Binding a nuclear transport factor 2 family protein

The binder covers a surface formed by a proline-rich loop, one face of a helix, a loop bearing a phenylalanine and two arginines, and the neighboring strands. This surface belongs to a nuclear transport factor 2 family protein from Micromonosporaceae. All structures and binding effects here are model predictions, and experiments might show something different.

Target sequence: MTSDVGAQADKAYGLYLGGLRDGQWQGFHEVLADEVDLVWPYPPSAGHYTGADGRQKLMVFLDQFGDEGNRIVESEVLLRVIDGDRVIFEDHGKGTLFRRPYEGRHCIIFVMSDGRVAGFHEYTARVA

Starting minibinder, 63 residues: SLDDNEGFPLNYKGKKFTTAKEALAYLREVAKEKGKEEQVDEAIEEYGTTNADLFRFMLVMLQ

Predicted starting complex, target first:
Amino acid sequence: MTSDVGAQADKAYGLYLGGLRDGQWQGFHEVLADEVDLVWPYPPSAGHYTGADGRQKLMVFLDQFGDEGNRIVESEVLLRVIDGDRVIFEDHGKGTLFRRPYEGRHCIIFVMSDGRVAGFHEYTARVA
Amino acid sequence: SLDDNEGFPLNYKGKKFTTAKEALAYLREVAKEKGKEEQVDEAIEEYGTTNADLFRFMLVMLQ
């Protein structure tokens, strides 16, 4: 059943994809909970961050994709799974990363709490 | 491996970097202090660039 959790995650994911597309992250920041459990896959600081620090790091890290050299403009959802308060999106993204052609696969788990993103776990594999 | 200074000059926390070489020297010092030199080298090799966008990305992530 795609209840409020599913719809809320879909909204957050759409804001996330919008940020990747145009570099505007304010909308996504506004749907984050005060504390975020963050699993971040990107070197040099891949790791697990929690609490208010997790929220701050996620916002700061994502803002870097606002630079003009970073635009993931095509995203195809390959899988969407709802399990309790977790919603998993597997996608295939294409565009530019660090001014270079980029194509990658991402698995992103949104942990939802009271209509906000309280967990963001991203795993990635570059395909081209 | 070093780019042609694409995206420079760049300001970061009051510091101005005019070249990728200058920025990389600073980035490696920060990474060494945090024990992340290997991870920075891996990122540079994976992405094949040291342009301003990657520099800012890695430096922000090392904070």
């Amino acid at each position: 059943m795609t209840s409020d959790v599913g719809a809320q995650a879909d909204k957050a994911y759409g804001l996330y994809l919008g940020g990747l597309r145009d570099g505007q992250w304010q909308g996504f920041h506004e749907v984050l909970a005060d504390e975020v459990d963050l699993v971040w896959p990107y070197p040099p600081s891949a790791g697990h961050y929690t609490g208010a620090d997790g929220r701050q790091k996620l916002m700061v890290f994502l803002d870097q994709f606002g630079d003009e050299g970073n635009r993931i403009v095509e995203s195809e959802v390959l899988l969407r799974v709802i399990d309790g308060d977790r919603v998993i999106f597997e996608d295939h993204g294409k565009g530019t990363l660090f001014r270079r052609p980029y194509e990658g696969r991402h698995c992103i788990i949104f942990v939802m709490s009271d209509g906000r993103v309280a967990g963001f776990h991203e795993y990635t594999a570059r395909v081209a | 491996s070093l780019d042609d200074n694409e995206g420079f000059p760049l300001n970061y926390k009051g510091k101005k970097f005019t070249t990728a070489k200058e920025a990389l020297a600073y980035l490696r010092e920060v990474a060494k202090e945090k024990g992340k030199e290997e991870q920075v080298d891996e990122a540079i090799e994976e992405y094949g660039t040291t342009n301003a966008d990657l520099f800012r990305f890695m430096l922000v992530m090392l904070q």

Each candidate makes replacements in the best binder so far, called the template, and is compared with it. Replaced residues always belong to the binder.

Candidate 1. Problem: Val40, in the binder's second helix, grazes target Pro44. Is the V40W variant expected to keep, gain or lose binding? Solution: It is likely to lose binding, so the template stays. Trp40 finds no steady target contact, and binder Met61 loses a backbone hydrogen bond to target Ser45. The large ring may fit poorly here, though the contacts leave the cause unclear.

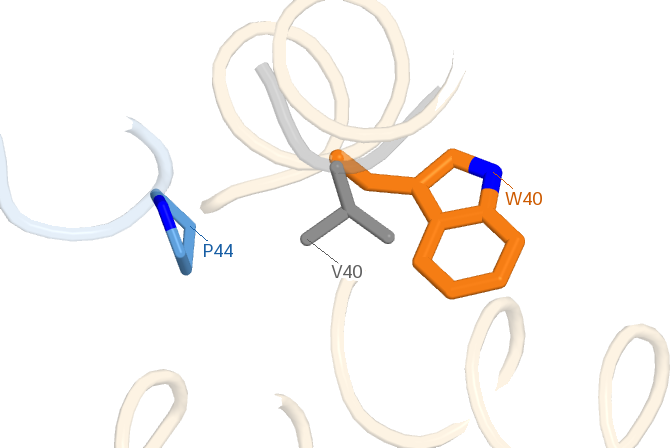
V40W near target Pro44, with the old side chain gray, the new one orange and target residues blue. Each close-up shows one of several predicted models, with close polar atoms joined by dashes; some don't hold up in repeat predictions, and the text doesn't count them.

Candidate 2. Problem: Loop residue Gly7 has no steady target contact, and Lys36, in the second helix, brushes target Pro44. Would you expect G7D with K36Y to help the binder engage? Solution: No, predicted engagement seems unaffected, and neither is kept. Asp7 forms a salt bridge with target Arg99, while Tyr36 makes no lasting contact. Binder Glu6 leaves Arg99, so one acid may simply stand in for another.

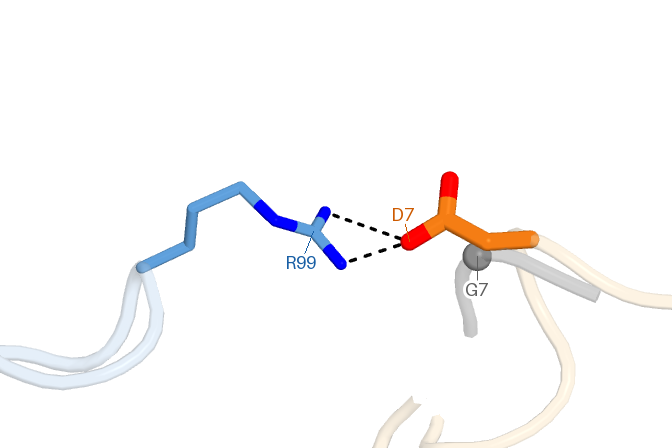
G7D near target Arg99, with the old binder laid onto the new pose.

Candidate 3. Problem: Glu46, in the second helix, only skims target Arg126. Does E46Y leave predicted binding intact? Solution: Yes, and it improves it, making this the template. Tyr46 packs against target Tyr42, Pro43 and Arg126, and a backbone hydrogen bond links it to Arg126. Its broad ring probably covers surface that the flexible acid leaves unused.

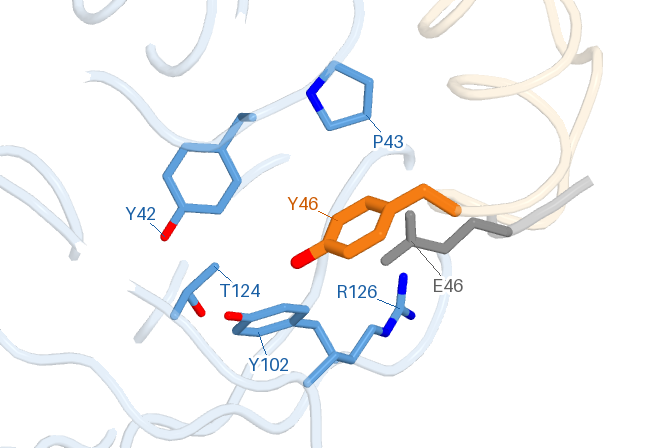
E46Y with target Tyr42, Pro43, Tyr102, Thr124 and Arg126.

Candidate 4. Problem: Neighboring Tyr47 rests on target Pro43, Leu97 and Phe98 and hydrogen-bonds to the Pro43 backbone. What is the predicted binding verdict on Y47L? Solution: Unfavorable: much weaker binding, so Tyr47 stays. Leu47 keeps Phe98 and gains a backbone hydrogen bond to target Arg126, but loses Pro43 and Leu97. Shorter and without a hydroxyl, leucine apparently cannot bridge the two target loops.

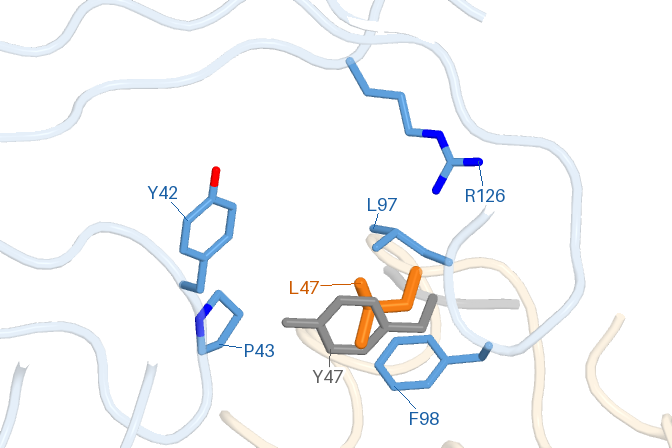
Y47L with target Tyr42, Pro43, Leu97, Phe98 and Arg126.

Candidate 5. Problem: Tyr47 spans those loops, while Phe57, in the third helix, lies against target Gln64, Phe65 and Phe98. Is the binder predicted to be worse after Y47K with F57R? Solution: Yes, far worse, and both are dropped. No reliable bound arrangement emerges, so new contacts cannot be read. Placing two charges against largely nonpolar surface is probably costly, but their shares cannot be separated.

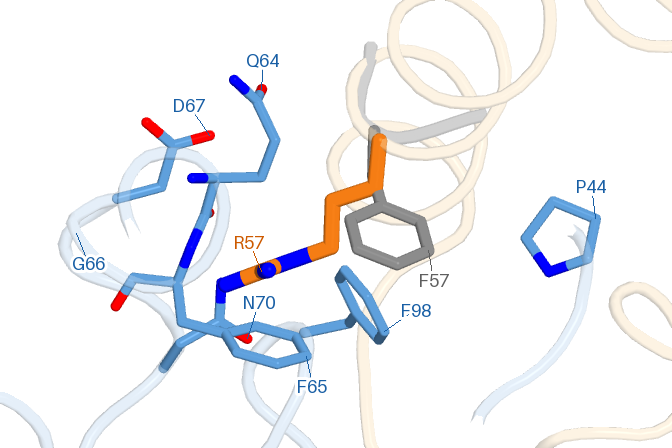
F57R near target Gln64, Phe65 and Phe98, with the variant laid onto the earlier design's pose.

Candidate 6. Problem: Tyr46 covers target Tyr42, Pro43 and Arg126, and loop residue Thr49 touches target Arg100. Could Y46E with T49Q give a tighter predicted hold? Solution: No, a far looser one, so the template stands. Glu46 retains only the backbone hydrogen bond to Arg126, and Gln49 has no steady partner. Candidate 3 suggests that losing the ring explains some of this, and Gln49 may add to it.

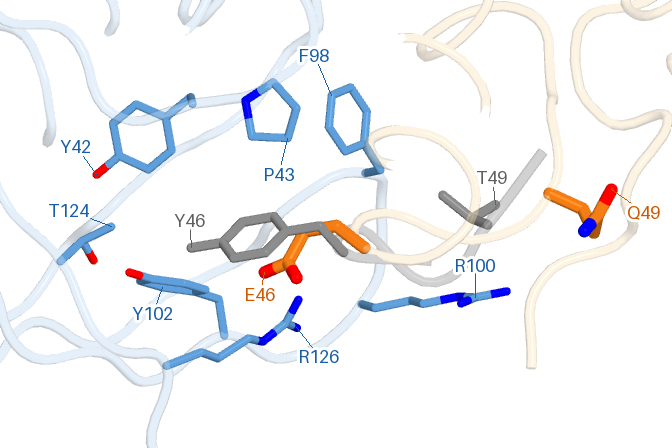
Y46E and T49Q with target Tyr42, Pro43, Phe98, Arg100 and Arg126.

Candidate 7. Problem: Glu6, in an early loop, lightly touches target Arg99. Is the E6D variant expected to keep, gain or lose binding? Solution: It is likely to keep it, and Glu6 remains. Asp6 forms salt bridges with target Arg99 and Arg100. Such pairs may add little when water competes for the charges.

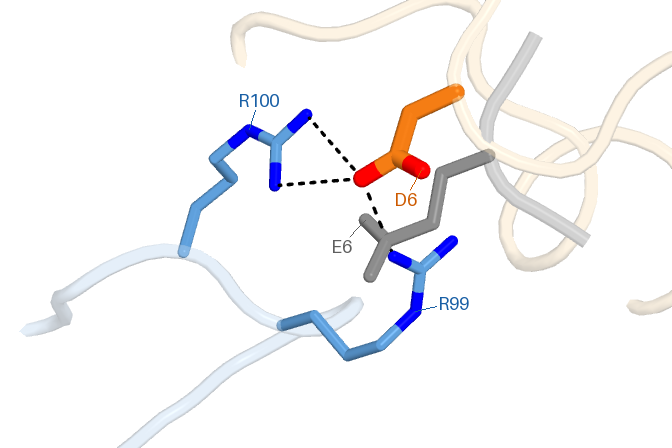
E6D with target Arg99 and Arg100.

Candidate 8. Problem: Asp53, near the start of the third helix, packs against target Phe98 and forms a salt bridge with target Arg99. Would you expect D53P to help engagement? Solution: Yes, it is predicted to help, and it joins the template. Pro53 rests on target Glu68 and Arg99, while binder Glu6 pairs with Arg99 and binder Arg56 packs against Glu68. Proline suits a helix's first turn and may steady it, while also removing a negative charge near the target's acidic residues.

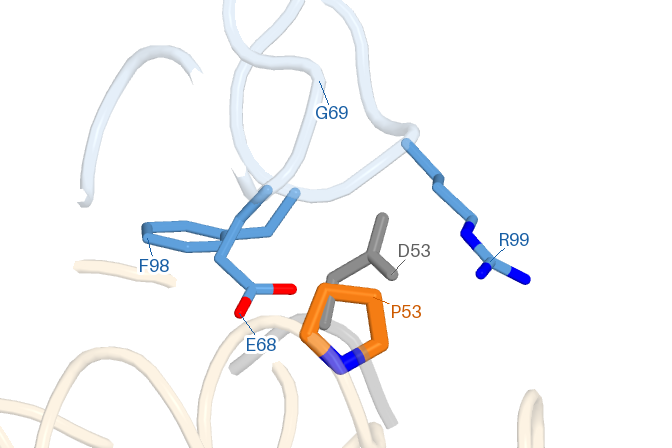
D53P with target Glu68, Gly69, Phe98 and Arg99.

Candidate 9. Problem: Binder Val60, in the third helix, leans on target Gln64. Does V60A leave predicted binding intact? Solution: Yes, essentially untouched, and the template is unchanged. Ala60 still reaches Gln64, and binder Met61 shifts toward it from target Trp40 and Ser45. A small side chain seems sufficient here.

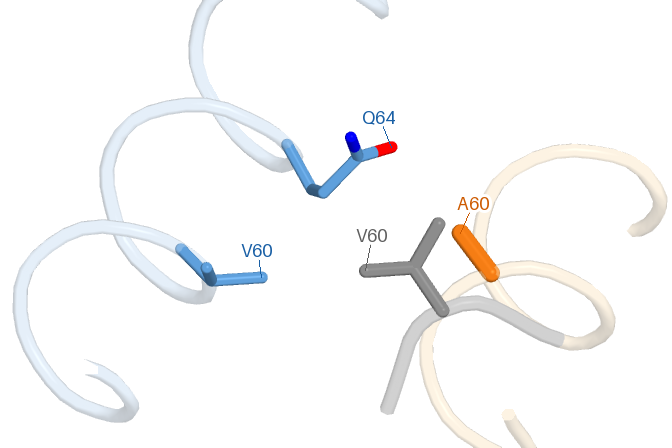
V60A with target Val60 and Gln64.

Candidate 10. Problem: Ser1, at the binder's tip, has no steady target contact, and Leu54, in the third helix, packs against target Phe98. What is the predicted binding verdict on S1N with L54F? Solution: Indifferent: no real change, so the pair is set aside. Asn1 grazes target Arg100, Phe54 stays on Phe98, and binder Thr49 joins it there. Packing lost elsewhere, including binder Ala43 against target Pro44, may offset any gain.

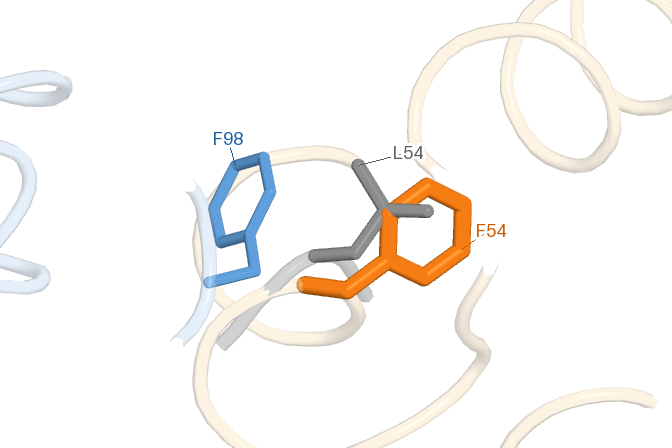
L54F beside target Phe98.

Candidate 11. Problem: Arg56, in the third helix, packs against target Glu68 and forms a salt bridge with it, but sits near the like-charged target Arg99. Is the binder predicted to be worse after R56K? Solution: No, it binds about the same, and Arg56 stays. Lys56 preserves both the packing and the salt bridge, suggesting that either positive side chain serves.

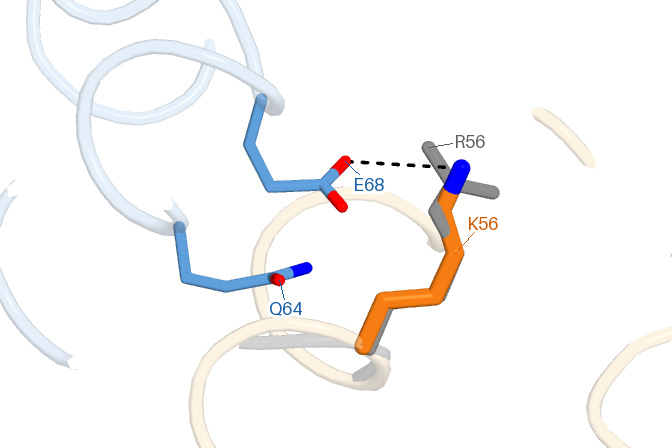
R56K with target Gln64 and Glu68.

Candidate 12. Problem: Pro53 rests on target Glu68 and Arg99. Could P53V give a tighter predicted hold? Solution: No, a much looser one, so proline remains. Val53 touches target Asp67, Phe98 and Arg99, and binder Arg56 switches its salt bridge from Glu68 to Asp67. Valine, branched close to the backbone, probably supports this helix start poorly, so nonpolar character alone is not enough.

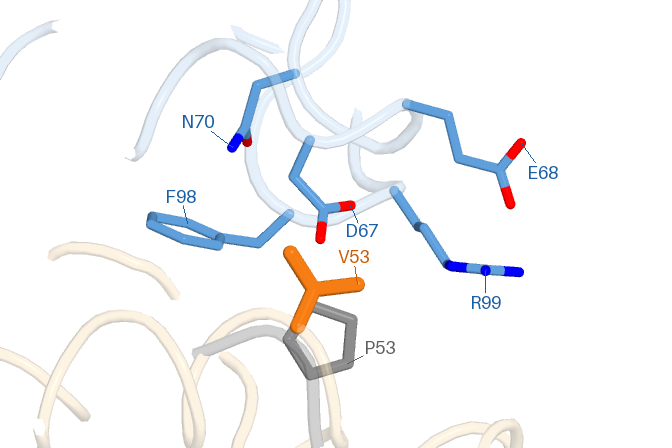
P53V with target Asp67, Glu68, Asn70, Phe98 and Arg99.

Candidate 13. Problem: Phe57 nestles against target Gln64, Phe65 and Phe98. Is the F57I variant expected to keep, gain or lose binding? Solution: It is likely to lose a great deal, and is discarded. Ile57 touches the same residues plus target Glu68, while binder Met61 slips off target Trp40 and Ser45. A flat ring presumably fits between the target's phenylalanines better than a branched chain does.

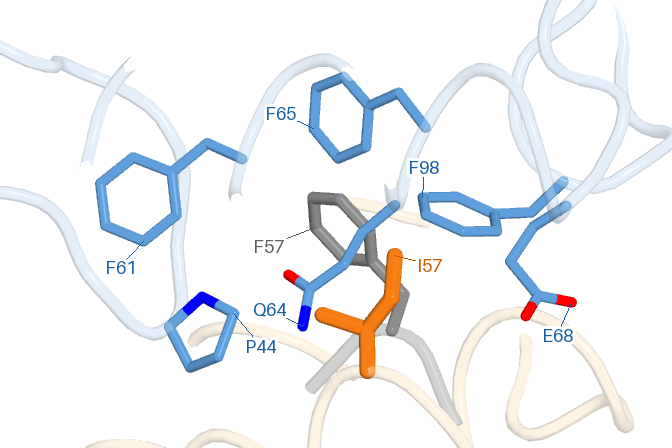
F57I with target Pro44, Phe61, Gln64, Phe65, Glu68 and Phe98.

Candidate 14. Problem: Asn51, in the loop before the third helix, hydrogen-bonds to the backbone of target Phe98. Would you expect N51P to help engagement? Solution: No, it is predicted to hinder it severely, and Asn51 stays. Pro51 only brushes target Phe98 and Arg99. Proline has no hydrogen bond donor, so the missing bond is a likely cause.

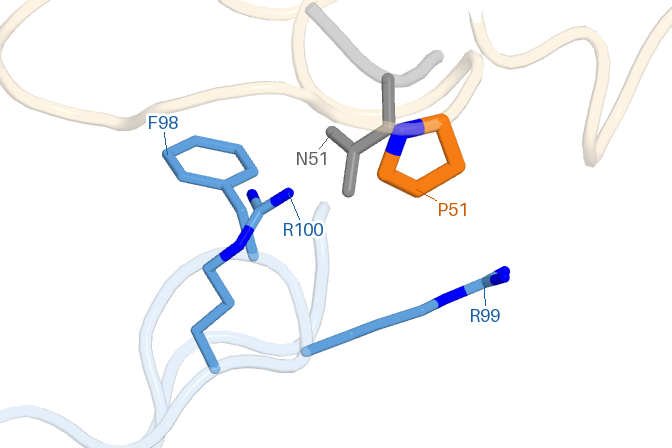
N51P with target Phe98, Arg99 and Arg100.

Candidate 15. Problem: The template still has Asn51 bonded to the backbone of target Phe98. Does N51Q leave predicted binding intact? Solution: No, it greatly impairs it, and is not kept. Gln51 loses the bond and merely grazes target Arg99. Glutamine carries the same amide one carbon farther out, which suggests that this bond needs an exact reach.

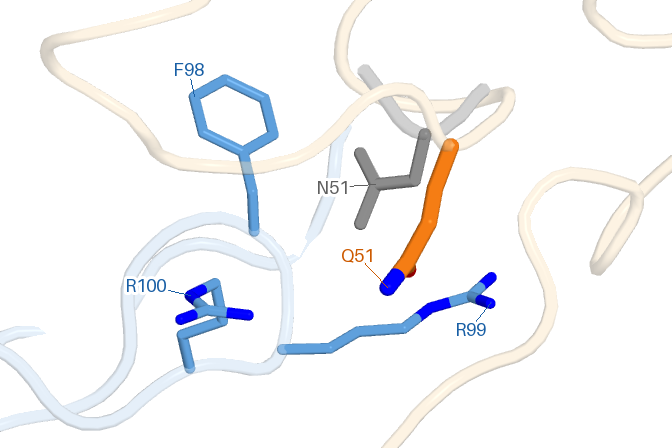
N51Q with target Phe98, Arg99 and Arg100.

Candidate 16. Problem: Asn11, in the binder's first strand, has no steady target contact, and Leu54 lies against target Phe98. What is the predicted binding verdict on N11D with L54F? Solution: Favorable: stronger binding, and both enter the template. Asp11 stays clear of the target, while Phe54 and binder Thr49 pack against Phe98. Candidate 10 shows nearly the same contacts without a gain, so contacts do not explain the difference, and neither replacement can take sole credit.

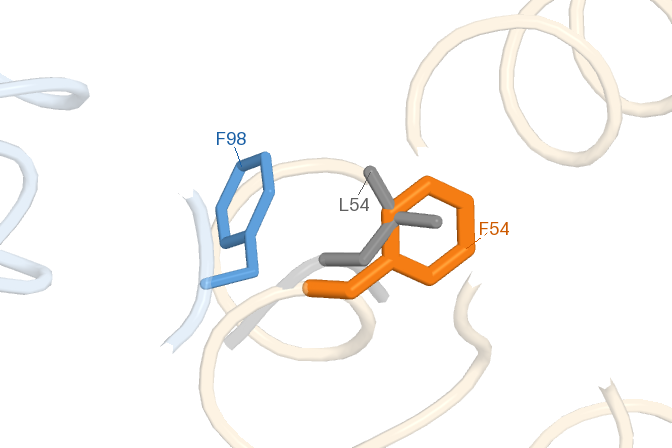
L54F beside target Phe98.

Candidate 17. Problem: Pro53 now touches target Arg99. Is the binder predicted to be worse after P53D? Solution: Yes, it binds worse, so proline is retained. Asp53 packs against target Phe98 and Arg99 and forms a salt bridge with the latter, but binder Glu6 loses its bridge to Arg99, and binder Arg56 leaves target Glu68. As in candidate 8, proline's shape seems worth more than this charge pair.

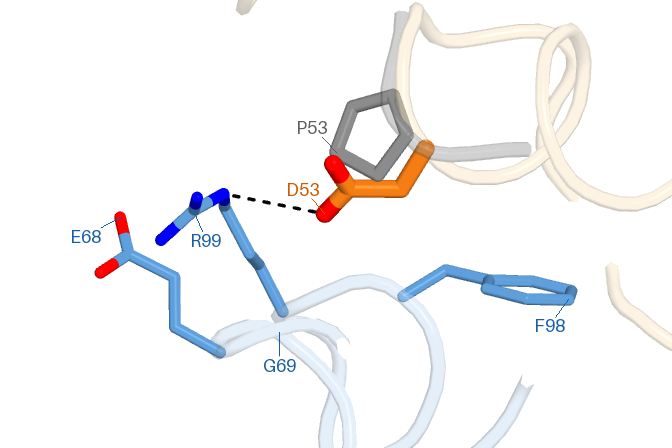
P53D with target Glu68, Gly69, Phe98 and Arg99.

Candidate 18. Problem: Loop residue Asp4 forms a salt bridge with target Arg100, and Arg56 forms one with target Glu68. Could D4F with R56K give a tighter predicted hold? Solution: No, a looser hold, and neither is adopted. Phe4 has no steady target contact, whereas Lys56 keeps its bridge. Since R56K alone makes little difference in candidate 11, losing Asp4 is the likelier cause.

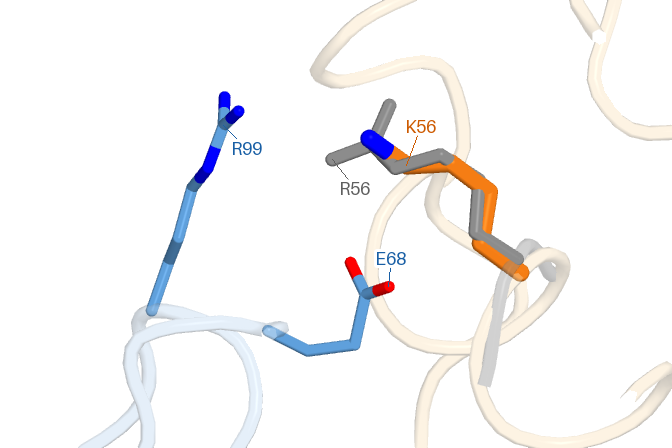
R56K with target Glu68 and Arg99.

Candidate 19. Problem: Met58, in the third helix, packs against target Pro44. Is the M58F variant expected to keep, gain or lose binding? Solution: It is likely to lose binding, so Met58 stays. Phe58 also touches Pro44, leaving the loss unexplained by contacts. Flexible methionine may fit this space more easily than a rigid ring.

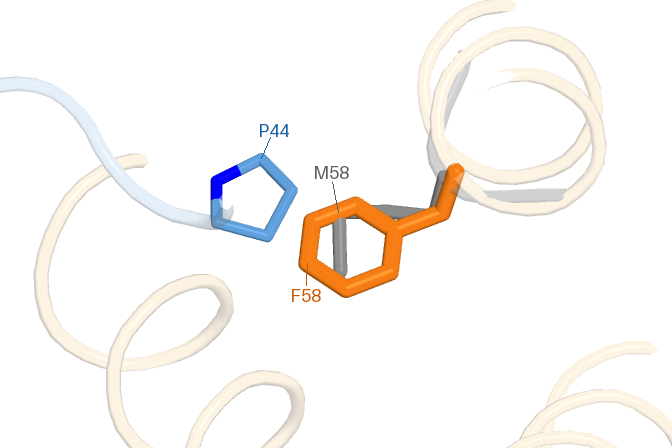
M58F beside target Pro44.

The best design is candidate 16, which carries N11D, E46Y, D53P and L54F. It is predicted to bind far better than the starting binder, with a confidently modelled interface.

Final sequence: SLDDNEGFPLDYKGKKFTTAKEALAYLREVAKEKGKEEQVDEAIEYYGTTNAPFFRFMLVMLQ

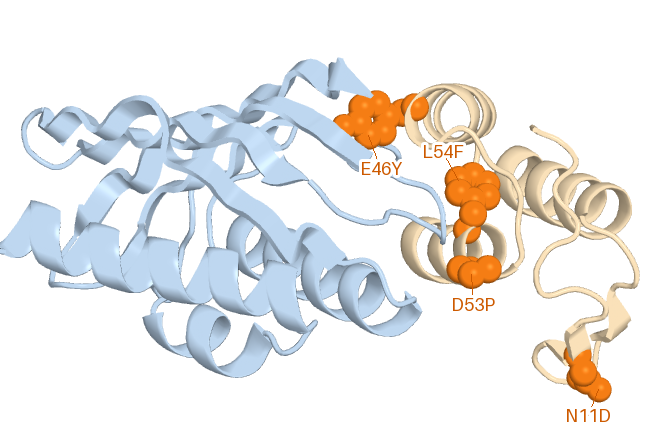
The whole final complex, with the target pale blue, the binder pale orange and side chains that differ from the start as orange spheres.

The predictions favor a binder that surrounds target Phe98 and covers the target loop at Pro43 and Pro44. Aromatic binder residues carry much of this interface: Tyr46 on target Tyr42, Pro43 and Arg126, Tyr47 across both loops, and Phe57 against target Phe61, Phe65 and Phe98. They also favor binder Asn51 for its bond to the Phe98 backbone, Pro53 near the start of the third helix, and Met58 on target Pro44. Binder Phe54 shows a gain only in company with Asp11.

Around the edges, the predictions favor a binder acid at position 4, facing target Arg100. They accept either acid at binder position 6, arginine or lysine at 56, and valine or alanine at 60. They disfavor exchanging the rings at 46, 47 and 57 for the aliphatic or charged side chains tried, altering the reach of Asn51, giving up Pro53 for a salt bridge, and placing bulky rings at binder positions 40 or 58.